# Side-chain requirements for a minibinder against proteinase inhibitor I13

## The covered surface

The binder covered a surface of proteinase inhibitor I13, from Eucalypteae, made up largely of loops: a proline-rich stretch near the N terminus, a longer loop bearing isoleucine and phenylalanine, and a neighbouring patch that included a tryptophan. All structures and binding outcomes described here were predicted computationally, and none was measured in an experiment.

Target sequence: MGDITKHPYPPCYNGRLCDSRECCFDSKDRVRVEWPELVGQNGEKAKAVIEKDNAYVTVILIRVKKEIGFTDFCCNRVYVWIDEKGNVFQMPLVG

Starting binder sequence: GKPLTLKEARKIARKALKEFKNYPIYIYVDKAQGYDEDGEVYFAIEVQVYKDGRSELVDISRPIKDEKDLKKELKKIKKSLKKALGI

The two are predicted to dock like this:
């Protein structure tokens, strides 16, 4: 049984007080932290791509004008803001 | 309702959800905003369940401005957690 205080995802992980997505991962991990190409694509498909590209993050789909997101910075989170049609509204970013 | 601070919101939420203390859950309470960052700042509650080394989002509250909102959202979140945990 692993160390319960070192969960690979939630809660919000910012172990070295990272305030930039480049700080969150060693460059040798070869994980992505931004997905400009997903803008306009289906949100659920974008979630699958993002979580495959970066095993350390959880995608939270949130609707523009209907829902709110936390204002902190989290290395293990990607908000995917979606429009009324469920398509990615802005570039997904770790944070 | 009366003005609510983040410290008070966290305390109330943790107390209200302490019945789940022996389940593998995460409770996160912090400031939140809509897409428009110039808009009003609220509080929100996010709850997740750990399973098989993974975490899944169970619920995230609607905007919370005061203690009345907070209690309403906690009641909804308790229902969501019980459903997710099968209790």

In the starting model, the first strand of the 87-residue binder ran alongside target G69 to T71, and its first two strands lay over target I68 and F70. Binder Y26 and Q48 reached the target's prolines, while binder Y35 rested on the tryptophan patch. Each trial introduced substitutions into the best binder obtained so far, termed the reference, and was compared with it.

## The strands facing the target's loops

Trial 1 combined A9→V + Y26→W. Binder A9, in the first helix, had no lasting target contact, whereas Y26, on the first strand, lay against target P11. The predicted association was on par with that of the starting design, which remained the reference. Neither new residue held a steady contact, although binder E46 gained a hydrogen bond to target Y9. The proline contact appeared dispensable, unless that bond compensated for it.

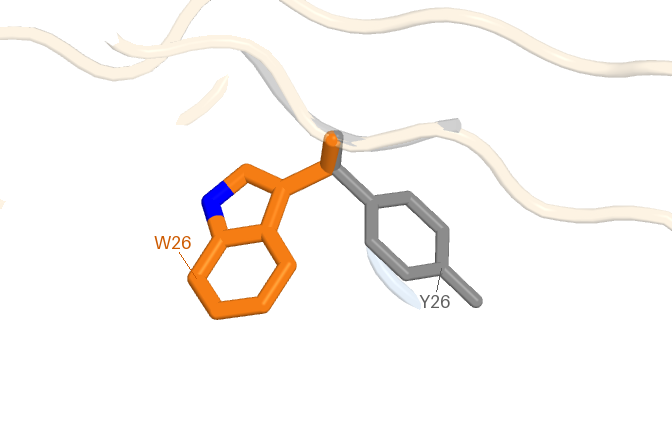
Y26→W, with the old binder overlaid on the new pose; in close-ups the old side chain is gray, the new one orange and target residues blue, though none is near enough here. Throughout, dashed lines are the polar contacts of just the one model drawn; the text goes by what most predictions agree on, which may be fewer bonds.

Trial 2 introduced A44→W on the second strand, where the alanine touched target F70. This binder was predicted to grip the target far worse, and the substitution was discarded. No reliable bound arrangement emerged, plausibly because the rigid indole could not fit the space between strand and loop.

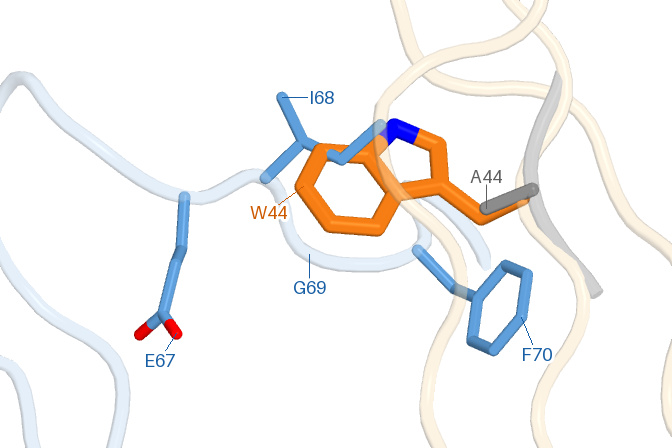
A44→W overlaid on the earlier pose, with target E67, I68, G69 and F70.

Trial 3 made Q33→R on the first strand. The glutamine formed a backbone hydrogen bond with target G69 and leaned on target T71. The substitution raised the predicted affinity, and the variant became the reference. Arginine kept the backbone bond but no longer rested on T71, and the bond from binder E46 to target Y9 appeared again. Since that bond had brought no net gain in trial 1, the contacts offered no clear explanation.

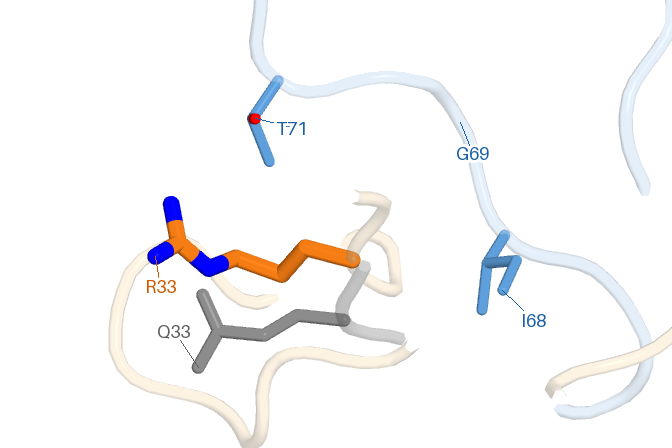
Q33→R beside target I68, G69 and T71.

Trial 4 paired F20→L + R62→Q. Binder F20, in the first helix, made no steady target contact, and the loop residue R62 only grazed target I68. The computed affinity was essentially unchanged, and neither substitution was kept. L20 remained out of contact and Q62 merely brushed target K66, suggesting that both positions were peripheral.

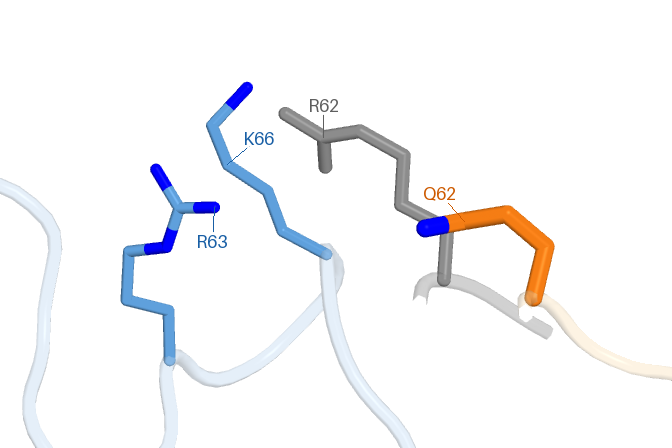
R62→Q near target R63 and K66.

Trial 5 tested R33→K, replacing the arginine whose backbone bonded to target G69. Afterwards the predicted affinity was lower, so arginine stayed. Lysine preserved the backbone bond and added contact with target T71. As both residues are cationic, positive charge alone seemed insufficient to account for the advantage of arginine.

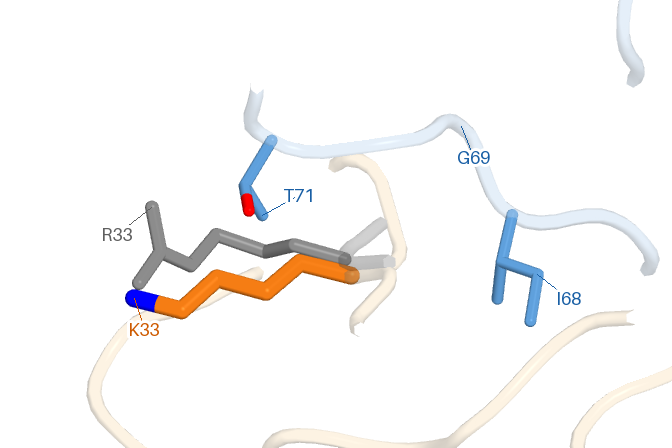
R33→K beside target I68, G69 and T71.

## Contacts along the first strand and its margins

Trial 6 combined A32→Y + Q48→F. Binder A32 sat against target I68 and F70, while Q48, on the second strand, made only glancing contact with target Y9. The variant was expected to bind less tightly and was set aside.

The binder shifted: Y32 met target I68 and T71, and F48 covered target Y9, P10 and I60. New contacts formed, including a hydrogen bond from binder Y50 to the backbone of target P10, but the backbone bonds from binder K31 to target T71 and from R33 to target G69 broke. The tyrosine may have wedged the chains apart, although its effect was not isolated.

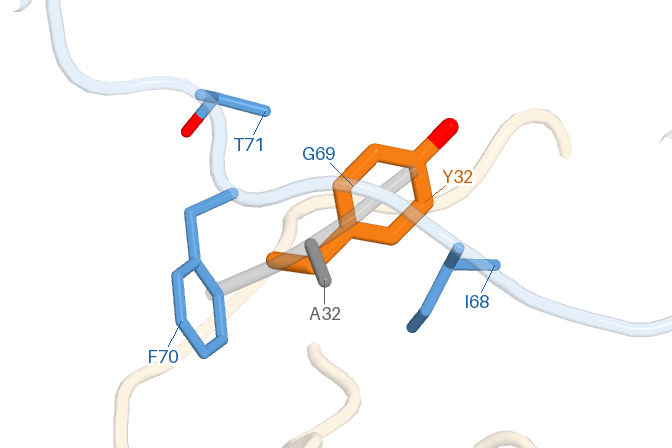
A32→Y among target I68, G69, F70 and T71.

Trial 7 introduced R10→L + D30→I. Binder R10 was a helical residue without steady target contact; D30, on the first strand, touched target F70 near the like-charged target D72. The modelled association was strongly disfavored relative to the reference, and the pair was dropped. No credible complex remained to inspect. Removing an apparent charge repulsion had evidently not sufficed, but either substitution could have caused the loss.

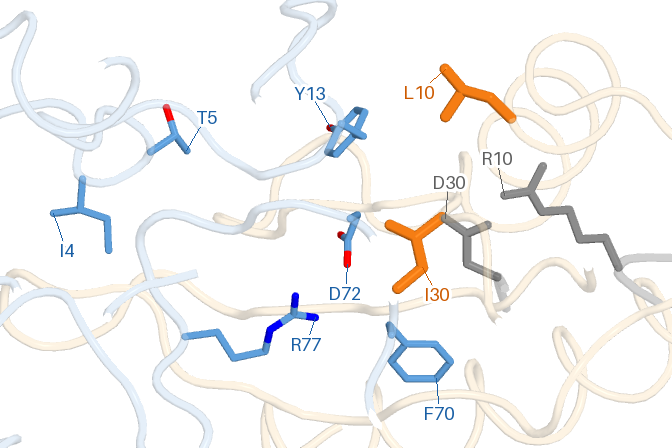
D30→I + R10→L, with target I4, T5, Y13, F70, D72 and R77.

Trial 8 made R33→N + Y35→W. Binder R33 bonded to the backbone of target G69, and Y35, in the following loop, lay on target V64, W81 and F89. This binder gripped the target worse in the prediction and was not retained. Asparagine kept the backbone bond and touched target T71, while tryptophan kept the hydrophobic contacts and added a hydrogen bond to target Q90. These additions did not explain the decline, which may have reflected the missing arginine.

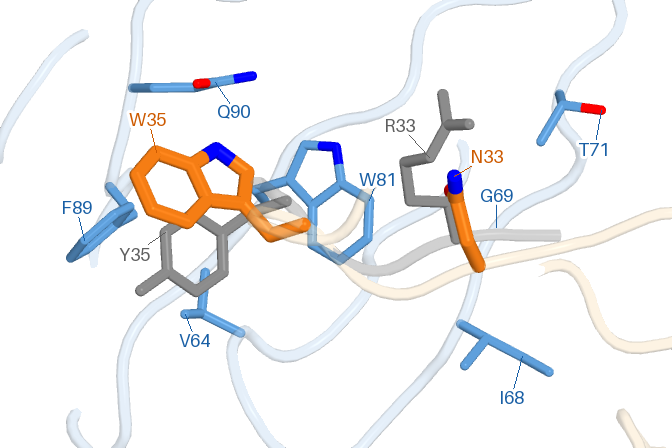
Y35→W + R33→N, with target V64, I68, G69, T71, W81, F89 and Q90.

Trial 9 paired R33→M + I60→F, altering the partner of target G69 and a third-strand residue that scarcely reached target I68. The pair left the predicted affinity about where it was, and the reference stood. M33 retained the backbone bond and touched target T71, F60 settled against target I68 and F70, and binder E46 lost its bond to target Y9. Either methionine was an adequate replacement or the added aromatic packing offset its cost.

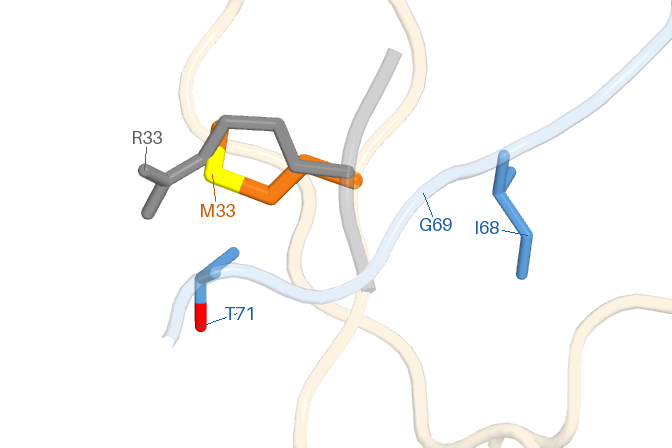
R33→M beside target I68, G69 and T71.

Trial 10 tested V29→I at a first-strand position with no persistent target contact. The calculation showed no appreciable change in affinity, and valine was kept. Isoleucine likewise stayed clear of the target. The bond from binder E46 to target Y9 vanished again, apparently at little cost.

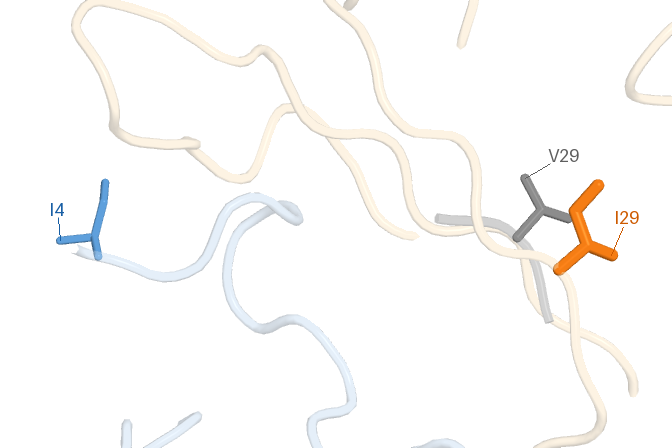
V29→I, with target I4.

Trial 11 combined D30→P + Q48→N. Binder D30 rested on target F70 near D72, and Q48 skimmed target Y9. After these substitutions the predicted affinity was far lower, and both were rejected. The binder could not be placed with confidence. Proline lacks an amide hydrogen and restricts the backbone, so distortion of the first strand was a likely cause, though asparagine was not tested separately.

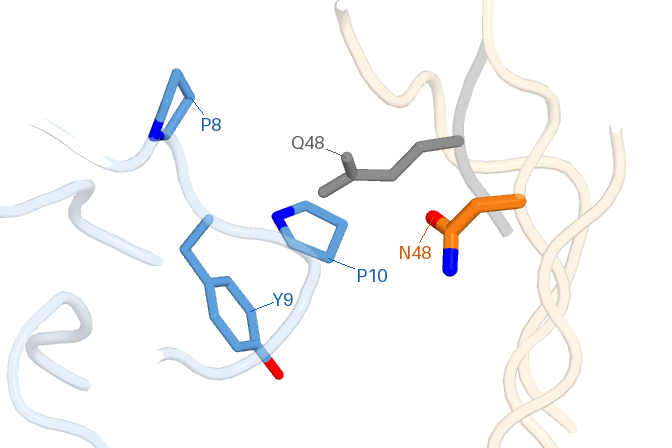
Q48→N near target P8, Y9 and P10.

## The second strand and its neighbours

Trial 12 introduced A44→L + Q48→W, both on the second strand. In the reference, binder A44 touched target I68 and F70, and Q48 lay at the fringe of target Y9. The variant was predicted to bind far more tightly and became the new reference.

L44 spanned target I68, G69 and F70, and W48 lay against target Y9 and P10. Binder A32 also reached target G69, and Y50 bonded to the backbone of target P10. Leucine probably filled a space too small for tryptophan, while the indole at position 48 offered a broad face to the tyrosine and proline rings. The two contributions could not be separated.

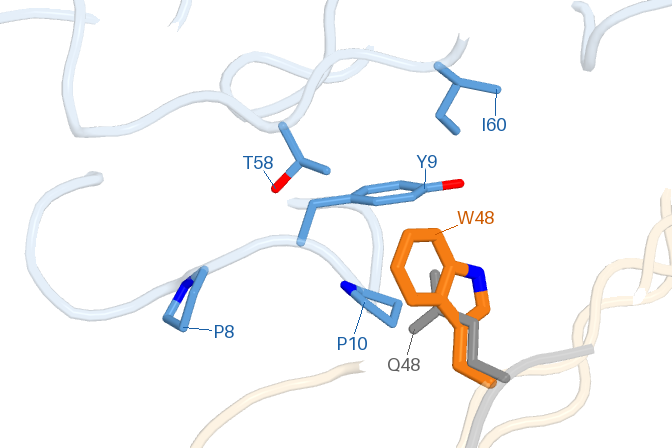
Q48→W, with target P8, Y9, P10, T58 and I60.

Trial 13 made E46→T. The glutamate, between the two newly adopted residues, contacted target Y9 and F70 and hydrogen-bonded to Y9. The modelled association was comparable to that of the reference, which was retained. Threonine touched only F70, a further indication that the bond to Y9 contributed little.

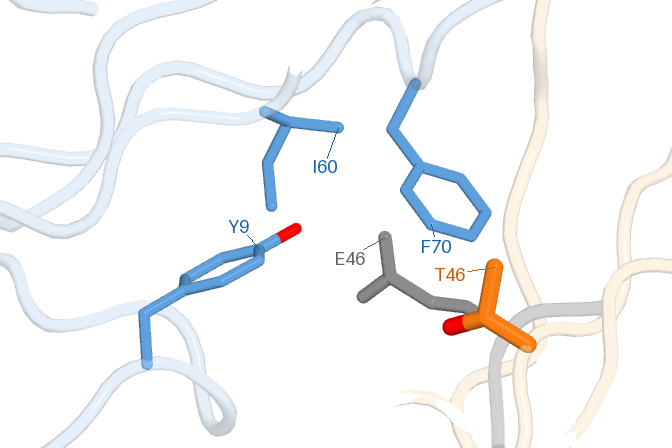
E46→T, with target Y9, I60 and F70.

Trial 14 paired A32→M + R33→F. Binder A32 fitted against target I68, G69 and F70, while R33 bonded to G69 and by now also touched target T71. The predicted grip was much worse, and the pair was abandoned. No dependable pose was found. Methionine may have crowded the close approach allowed by alanine, although the replacement of arginine could also have contributed.

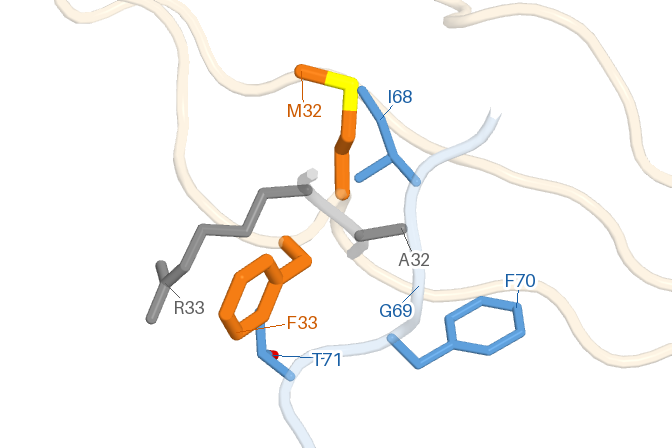
R33→F + A32→M beside target I68, G69, F70 and T71.

Trial 15 changed the same alanine alone, through A32→D, at its contact with target I68, G69 and F70. This sharply lowered the predicted affinity, so alanine stayed. The binder moved, and aspartate touched target F70 and hydrogen-bonded to T71. The backbone bonds from binder K31 and R33 were lost, as was the bond from Y28 to target D72. A carboxylate seemed poorly suited to this tight, nonpolar site, and its new bonds did not make up for the disrupted pairing.

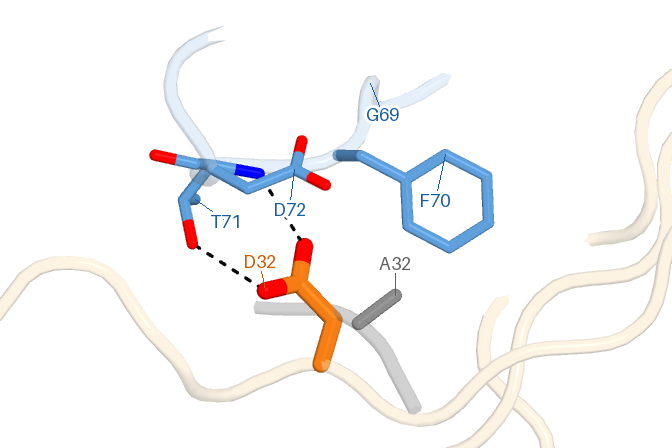
A32→D, with the old binder overlaid on the new pose, beside target G69, F70, T71 and D72.

## The first strand and the flanking sites

Trial 16 combined Y28→R + I60→H. Binder Y28, on the first strand, lay on target F70 and hydrogen-bonded to D72; binder I60 had no steady contact in this reference. The calculation indicated a gain in affinity, and the variant became the reference.

R28 kept the F70 contact and formed a salt bridge with target D72, despite lying near target R77, and binder D30 was no longer close to D72. H60 touched target I62 and E67 and bonded to the backbone of target I68. Better charge pairing, the added third-strand contacts or both could have accounted for the gain.

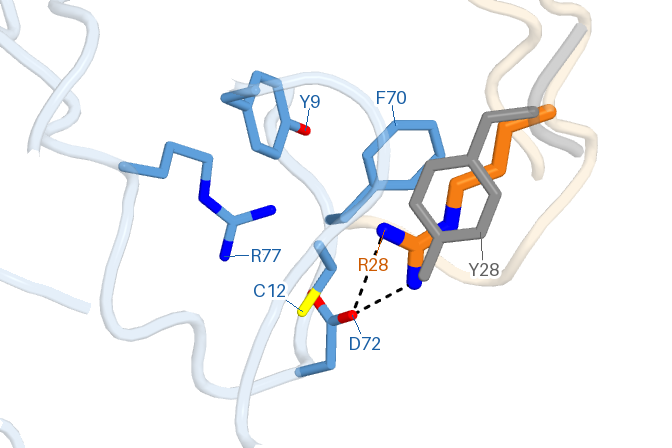
Y28→R among target Y9, C12, F70, D72 and R77.

Trial 17 introduced A32→Y + R33→Q. Binder A32 lay against target I68, G69 and F70, and R33 engaged G69 and T71. The predicted affinity was much lower afterwards, and neither substitution was adopted. In a shifted pose, Y32 touched target I68, G69 and T71 but not F70, Q33 had no steady contact, and binder Y35 left target V64 and F89. Glutamine had supported the backbone bond in the starting design, so the bulky tyrosine was the likelier cause of the displacement.

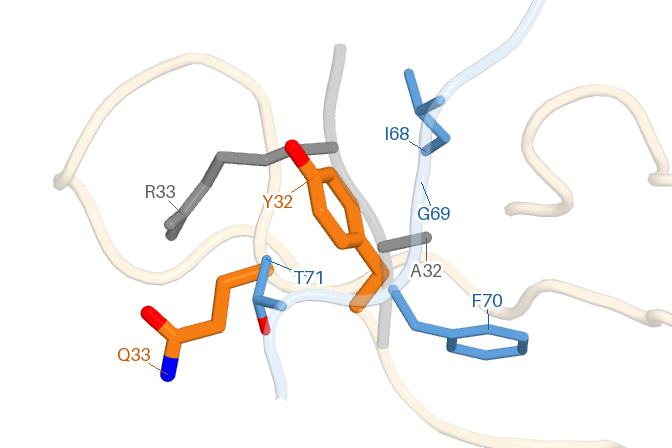
A32→Y + R33→Q beside target I68, G69, F70 and T71.

Trial 18 made D30→R + Y35→Q. Binder D30 touched target F70, and Y35 covered target V64, W81 and F89. The variant was expected to bind far less tightly and was discarded. It yielded no trustworthy complex. Glutamine may have covered the hydrophobic patch poorly, or a second arginine beside binder R28 may have been repelled near target R77; the trial could not distinguish these possibilities.

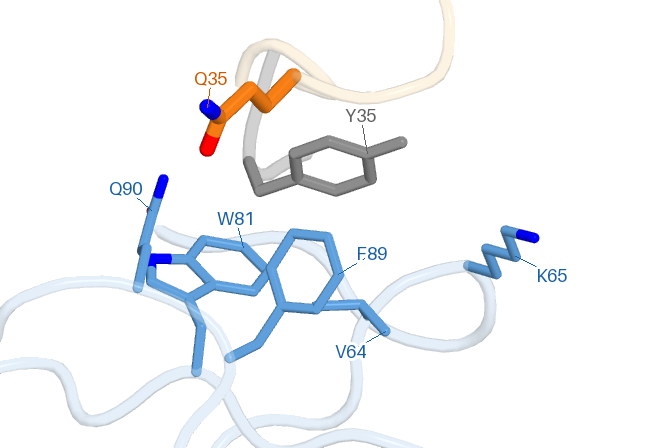
Y35→Q overlaid on the earlier pose, with target V64, K65, W81, F89 and Q90.

## The interface as a whole

The best design was that of trial 16, carrying Y28→R + Q33→R + A44→L + Q48→W + I60→H. It was predicted to bind far better than the starting design, with a confidently modelled interface.

Final binder sequence: GKPLTLKEARKIARKALKEFKNYPIYIRVDKARGYDEDGEVYFLIEVWVYKDGRSELVDHSRPIKDEKDLKKELKKIKKSLKKALGI

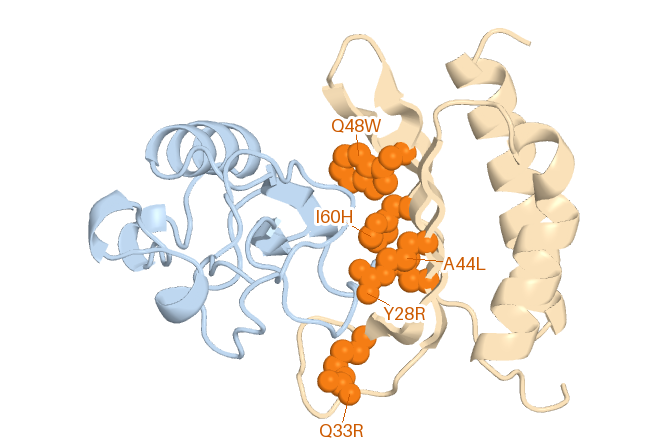
The final complex, with the target in pale blue, the binder in pale orange and side chains that differ from the start as orange spheres.

The predictions favored close, nonpolar packing over target I68, G69 and F70, with alanine at binder position 32 and leucine at 44. Beside this centre, they favored a backbone bond from position 33 to target G69, with arginine preferred to glutamine or lysine for reasons the contacts did not reveal. At the flanks, the best design placed tryptophan at 48 against target Y9 and P10, arginine at 28 against target D72, and histidine at 60 beside the backbone of target I68; these, like L44, were supported only as members of pairs. Tyrosine at 35 covered target V64, W81 and F89 from the start. Binder positions 9, 20, 26, 29, 46 and 62 tolerated the substitutions tried.

The predictions argued against tryptophan at 44, and against aspartate or, less directly, bulky residues at 32. They also counselled keeping D30, since every variant that replaced it failed to give a reliable complex, though each carried a second substitution. Overall, they favored extending contact at the flanks while avoiding any side chain that displaced the first strand from the target's loop.